Researcher: The target is the DUF4939 domain-containing protein from Patellaria atrata CBS 101060.

Target sequence: MSSAAANTKTDKEHIQALYKRISELENEGTRTAKVKEPAPYDGKRDELRGFLTQVRIYHKRIGLTDDSERVLDASAYLKGDALEWFEPIARDYLENSEEHQEDETVEIFKSFPKFEETLKNVFREVDEQ

Starting minibinder: MKKAKSIISFLKSLLPLAPRNPKAVIVQLRFALRYIEKNIDKFDSEEIKELLKLAAEVIRAIEREQKKAKKQ

Folding the sequences together gives this model.
């Protein structure tokens, strides 16, 4: 096998195999979940407080205490507009070393309260104060 | 390459999460794989192999956790 030509095609085929395996595990995980997970949050202003409360309760139930792990976990439940807001922060984190990341990216990934605060500022409830 | 280093760190951070919340880890892993796939030409061969090796490691951690859940 030629290593040069096979690398790109083989790597893309490998990625597709990983996607397939992830999809299988995702379906299996839904059937075997032991603890009620937060409902995904799509950016609706009147649902934000409930979402953050569900996340905090969930993290206590599964024993998740490290803030960076809590941020990674909570961000997995973002969809729609909330995910669109988070995507550039995640891209900055993935593309850059900490020294080259925006300050906000660094702060958010290090602090669950900062993640909550930033989400509240972007998706502010209509009747807050 | 700098970009591979950050993604390697991201993938490694998913390993301790897999026993606690495999579903969230699946979501994050899919996000990282989508990024790697769309940017595959930006990584050299060694970087891609390390990234895919780590992704497979995360998947195996999820599989081990789901296997434990079935035995209960």
């Amino acid at each position: 096998m030629s290593s040069a030509a096979a690398n790109t095609k083989t790597d893309k085929e490998h990625i597709q195999a990983l996607y397939k395996r992830i999809s299988e595990l995702e379906n299996e995980g839904t059937r075997t979940a032991k603890v009620k997970e937060p409902a995904p949050y799509d950016g609706k202003r009147d649902e934000l407080r409930g979402f953050l409360t569900q996340v905090r309760i969930y993290h206590k139930r599964i024993g998740l205490t490290d803030d960076s792990e809590r941020v990674l976990d909570a961000s997995a439940y973002l969809k729609g507009d909330a995910l669109e807001w988070f995507e550039p922060i995640a891209r900055d984190y993935l593309e850059n070393s900490e020294e080259h990341q925006e300050d906000e990216t660094v702060e958010i990934f290090k602090s669950f309260p900062k993640f909550e605060e930033t989400l509240k500022n972007v998706f502010r409830e209509v009747d807050e104060q | 390459m700098k970009k591979a280093k950050s993604i390697i760190s991201f993938l490694k951070s998913l390993l301790p999460l897999a026993p606690r919340n495999p579903k969230a880890v699946i979501v994050q892993l899919r996000f990282a794989l989508r990024y790697i796939e769309k940017n595959i030409d930006k990584f050299d061969s060694e970087e891609i192999k390390e990234l895919l090796k780590l992704a497979a490691e995360v998947i195996r951690a999820i599989e081990r956790e789901q296997k434990k859940a079935k035995k209960q």

Modeller: Every structure and binding outcome here is computed by prediction rather than measured.

Researcher: The first step makes two binder mutations, S6N and I59M. S6 rests on target L94 and hydrogen-bonds to the backbone of target N96, while I59 lies against target L18 and I22. What happens?

Modeller: The pair ranks lower, so the starting design remains the current lead. Asparagine only grazes the target, and methionine trades target I22 for R21 and L25. The lost backbone bond may matter, though either mutation could be responsible.

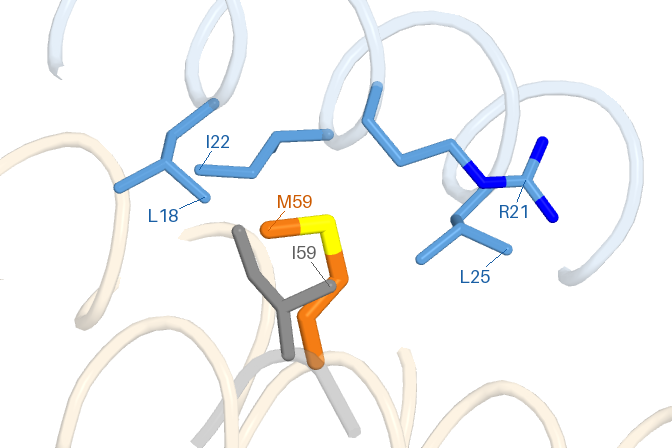
I59M beside target L18, R21, I22 and L25, with the old side chain gray, the new one orange and target residues blue. The close-ups each come from a single predicted structure, whose polar contacts are dashed; some don't hold up in repeat predictions, and the text doesn't count them.

Researcher: What about S6A alone, removing the hydroxyl beside target L94 and N96?

Modeller: It is predicted to impair binding and is dropped. Alanine touches target E95 and N96 without the hydrogen bond, and binder L17 and R20 lose contact with target L64. The hydroxyl may help position the first helix.

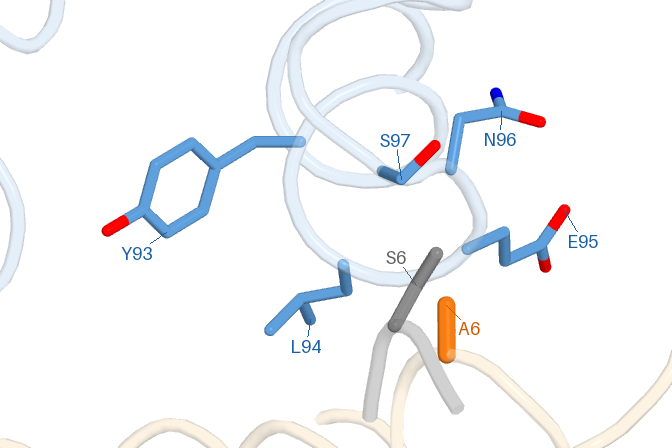
S6A beside target residues Y93 to S97.

Researcher: Next come R20D and I48L. R20 bonds to the backbone of target G63 and leans on target L64; I48 touches target D11.

Modeller: This variant ranks far lower and is discarded. It has no reliable placement on the target, so I cannot describe new contacts. Short, charged aspartate may be a poor partner for a leucine and a backbone carbonyl, but I48L could contribute too.

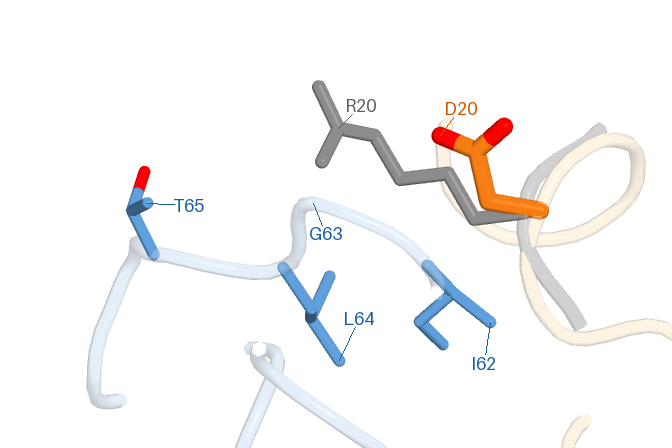
R20D laid onto the earlier design's pose, near target I62, G63, L64 and T65.

Researcher: And V27L with I62P? Binder V27 sits against target A76, and binder I62 against target L25.

Modeller: Together they are predicted to be severely damaging, and neither is kept. No convincing complex emerges. Proline lacks the amide hydrogen a helix needs and probably distorts the third helix, while leucine might crowd target A76.

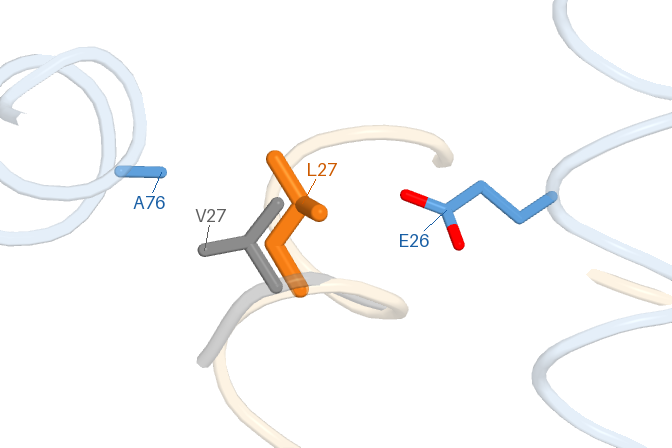
V27L laid onto the earlier design's pose, near target E26 and A76.

Researcher: Then Q28F and L33V. Q28 hydrogen-bonds to target S75 and the backbone of target L72, while L33 contacts target L18 and Y19.

Modeller: The design is predicted to bind more weakly, so the current lead stands. Its docking is uncertain. Phenylalanine cannot make glutamine's hydrogen bonds, and valine is shorter and less suited to helices than leucine; either might explain it.

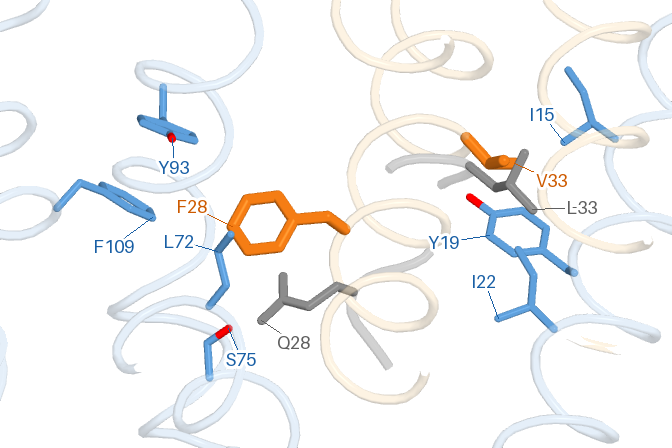
Q28F and L33V among target I15, Y19, I22, L72, S75 and Y93.

Researcher: How do A24V and L52F fare? A24 lies against target D73, and L52 against target H14 and I15.

Modeller: They are predicted to diminish binding and are set aside. Both add bulk at existing contacts, so crowding is plausible, but the binder's position is too uncertain to confirm that.

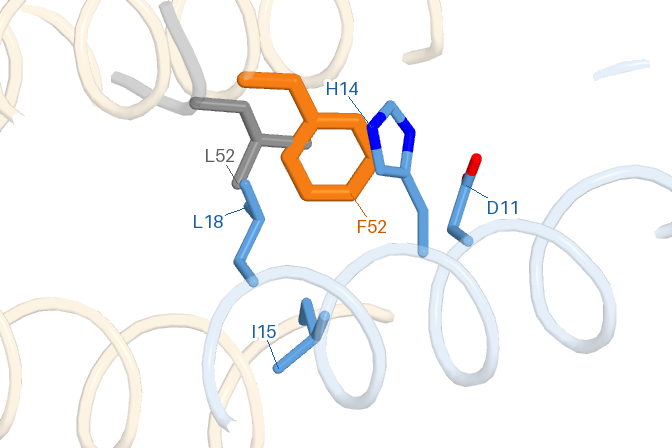
L52F beside target D11, H14, I15 and L18.

Researcher: The next step is K23T with I26A. K23 forms a salt bridge with target E37, and I26 nestles against target I22, L25 and E26.

Modeller: The ranking falls sharply, and we keep neither. There is no trustworthy arrangement to inspect. Losing a charge pair and much of a hydrophobic side chain at once probably leaves the second helix with too little grip.

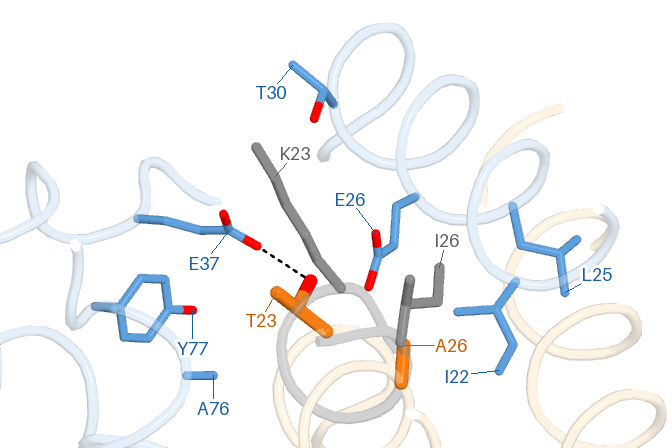
K23T and I26A near target I22, L25, E26 and E37.

Researcher: What of L17Y and I36L? L17 contacts target L64, E69 and L72, whereas I36 only brushes target I15.

Modeller: That combination is predicted to impair binding greatly and is dropped. The binder finds no definite position. Tyrosine may be too large for leucine's space, although I36L could also disturb the binder's own packing.

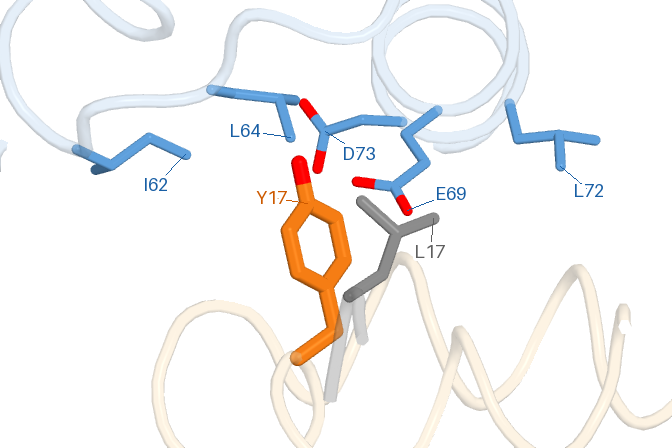
L17Y beside target I62, L64, E69, L72 and D73.

Researcher: Now R20H and N21D. R20 still meets target G63 and L64, and N21 hydrogen-bonds to target Y58, D73 and Y77.

Modeller: This design ranks far higher and becomes the current lead. Histidine bonds to the backbone of target I62 and lies against target I62, G63 and L64. Aspartate keeps both tyrosine bonds, despite the like charge of target D73 nearby. Binder P16 and L17 also gain contacts with target E69 and D73, respectively. A compact ring may seat better here, and a carboxylate accepts tyrosine hydrogen bonds well, but their contributions cannot be separated.

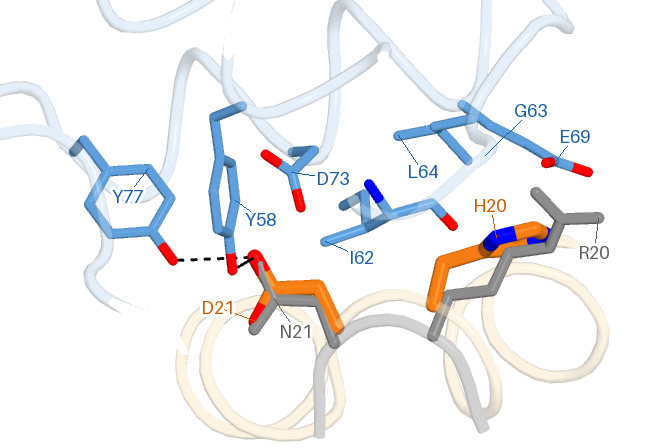
R20H and N21D among target Y58, I62, G63, L64, D73 and Y77.

Researcher: On that design, what does binder E37Q do? The glutamate touches target I15 and hydrogen-bonds to target Q16 and Y19.

Modeller: It is predicted to be tolerated, with no gain to carry forward. Glutamine keeps the target I15 contact but loses both bonds, suggesting that they add little.

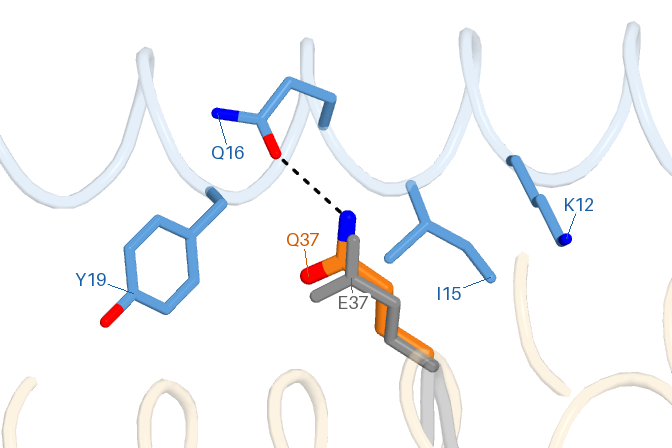
Binder E37Q beside target K12, I15, Q16 and Y19.

Researcher: Then S6W with D21N. S6 now bonds to the backbone of target L94 and E95 and touches N96; D21 holds target Y58 and Y77.

Modeller: Much weaker binding is predicted, so both are rejected. The complex is poorly defined. Tryptophan may not fit so near the target backbone, but the simultaneous return to asparagine prevents blaming it alone.

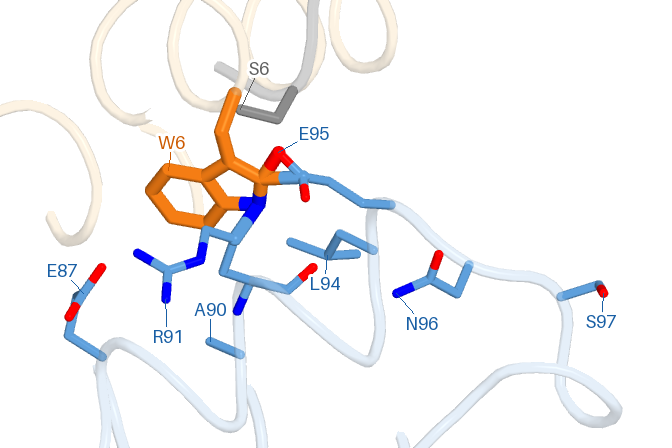
S6W near target A90, R91, L94, E95 and N96.

Researcher: What about S13I? That serine makes only a glancing contact with target L72.

Modeller: It is predicted to boost binding and joins the current lead. Isoleucine reaches target S68, E69 and L72, and binder F10 gains target F109. Binder S6 gives up its bonds to target L94 and E95 but has one to N96. Filling out the hydrophobic face around target L72 probably outweighs that loss.

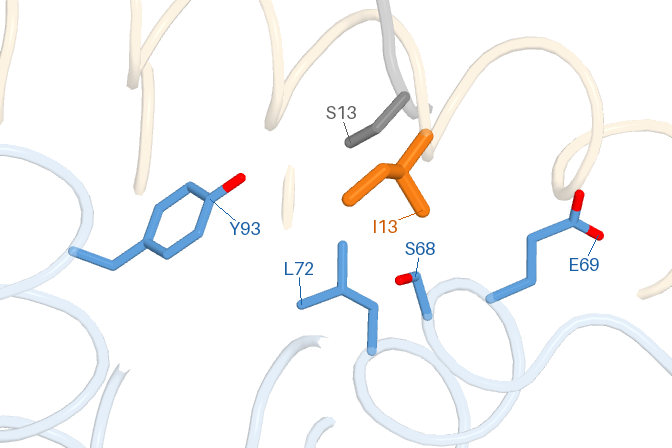
S13I beside target S68, E69, L72 and Y93.

Researcher: Next, Q28N and E63D shorten two side chains. Q28 bonds to target L72 and S75; E63 pairs with target R21 and touches target L25.

Modeller: The ranking is essentially level, and the current lead stays. Asparagine retains the backbone bond to target L72 but loses S75. Aspartate retains the salt bridge, though it sits near the like-charged target E28. Preserving those two links may be enough.

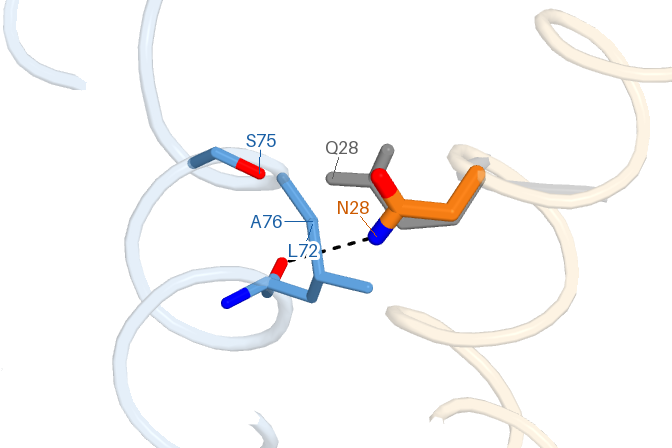
Q28N beside target L72, S75 and A76.

Researcher: And S6A in this background, where serine touches target Y93 and bonds to the backbone of target N96?

Modeller: Again it ranks lower and is left out. Alanine contacts target E95 and N96 with no hydrogen bond. Binder F10 loses target F109, and binder I13 trades target S68 and E69 for Y93. This supports the idea that serine sets the helix's position.

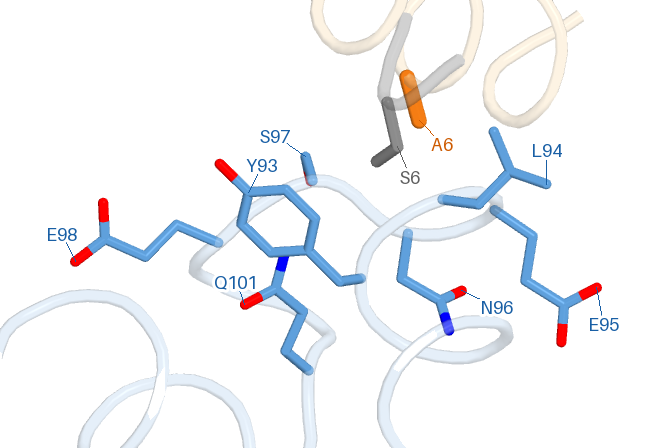
S6A near target Y93, L94, E95, N96 and Q101.

Researcher: K38E reverses the charge of a binder residue with no lasting target contact. What follows?

Modeller: Predicted binding is about unchanged, so it is not adopted. Glutamate only skims target R91, apparently too loosely for the opposite charges to help.

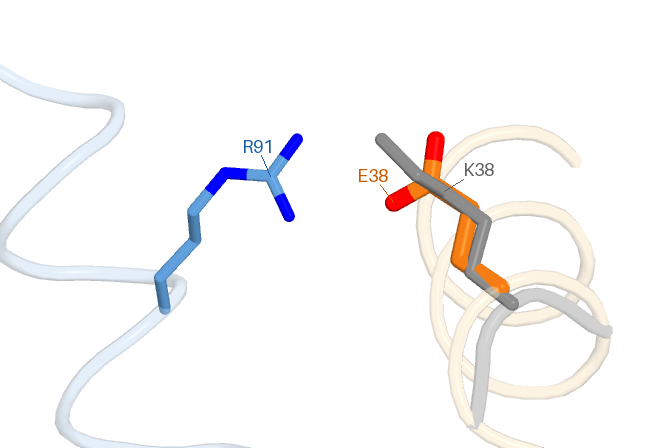
K38E near target R91.

Researcher: How about F31T and D41E? F31 covers target A90 and L94, while D41 scarcely reaches target T8.

Modeller: The pair is predicted to be tolerated, without displacing the current lead. Threonine just grazes target L94, and glutamate has no consistent partner. The contacts do not explain why losing the ring costs so little.

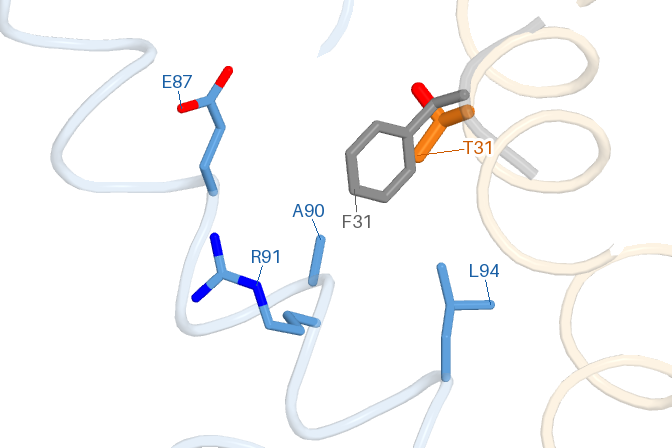
F31T near target E87, A90, R91 and L94.

Researcher: Then Q72Y, at the binder's C-terminus, where glutamine has no regular contact with the target.

Modeller: It ranks about the same and is not kept. Tyrosine finds no stable partner either, so this end probably lies outside the interface.

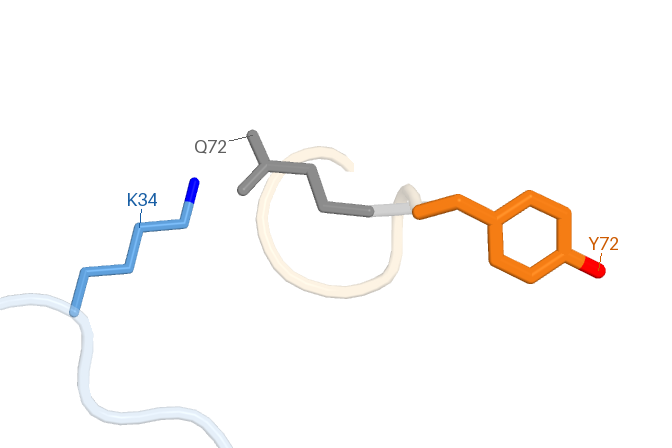
Q72Y near target K34.

Researcher: What does F10A do? The phenylalanine sits among target L72, Y93, L94 and F109.

Modeller: It is predicted to be highly damaging, so F10 stays. The binder no longer docks convincingly. A methyl group cannot fill that hydrophobic pocket, and this single mutation points to the ring as an anchor.

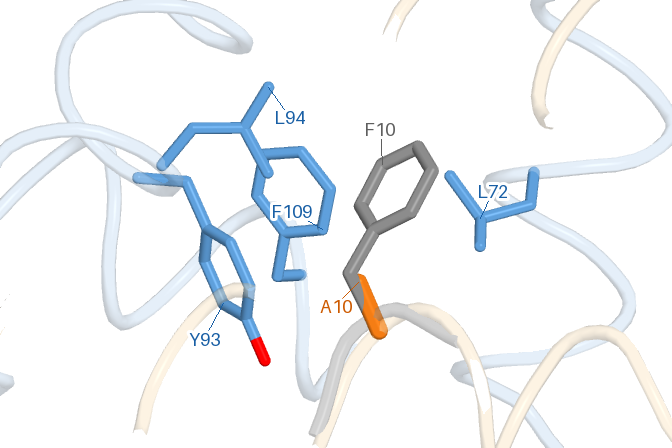
F10A laid onto the earlier design's pose, among target L72, Y93, L94 and F109.

Researcher: And S6L, replacing the serine that meets target Y93 and the N96 backbone?

Modeller: Leucine ranks far lower and is discarded. It touches target E95, N96 and S97 without a hydrogen bond, while binder F10 loses target F109 and binder I13 loses target S68 and E69. Every replacement tried here accompanies a drop, which suggests the site needs both small size and a hydroxyl.

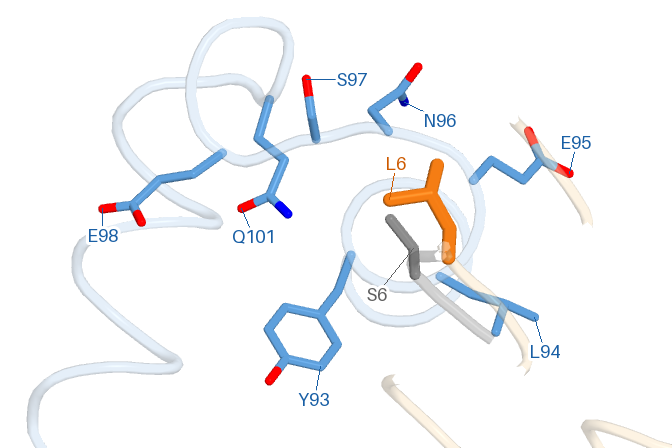
S6L near target Y93, L94, E95, N96 and S97.

Researcher: Which design is best overall?

Modeller: The one carrying S13I, R20H and N21D. It ranks far above the start, and its interface is predicted with confidence.

Final sequence: MKKAKSIISFLKILLPLAPHDPKAVIVQLRFALRYIEKNIDKFDSEEIKELLKLAAEVIRAIEREQKKAKKQ

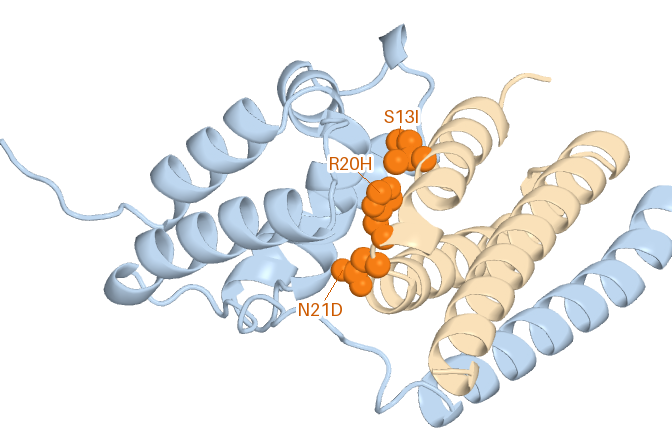
The whole final complex, target pale blue and binder pale orange, with side chains that differ from the start as orange spheres.

Researcher: What does this target want from a binder?

Modeller: The predictions favor a hydrophobic first-helix face around target L72: a large ring at binder position 10, isoleucine at 13 and, less certainly, leucine at 17. Beside it, they favor serine at 6, bonding to the target backbone. Binder H20 and D21 are favored as a pair, meeting target I62, L64, Y58 and Y77.

In the modelled complex, binder I26, L29, L33, L52, I59 and I62 cover the target helix running through I15, L18, I22 and L25. Binder K23, R30, E63 and K70 form salt bridges with target E37, E26, R21 and E28, respectively. None of these was changed alone, so their individual importance is uncertain. Binder positions 31, 37, 38, 41 and 72 appear more forgiving.

The predictions argue most directly against shrinking binder F10 or replacing S6. The paired mutations also suggest avoiding proline within a helix, extra bulk at close contacts and the removal of neighboring contacts together.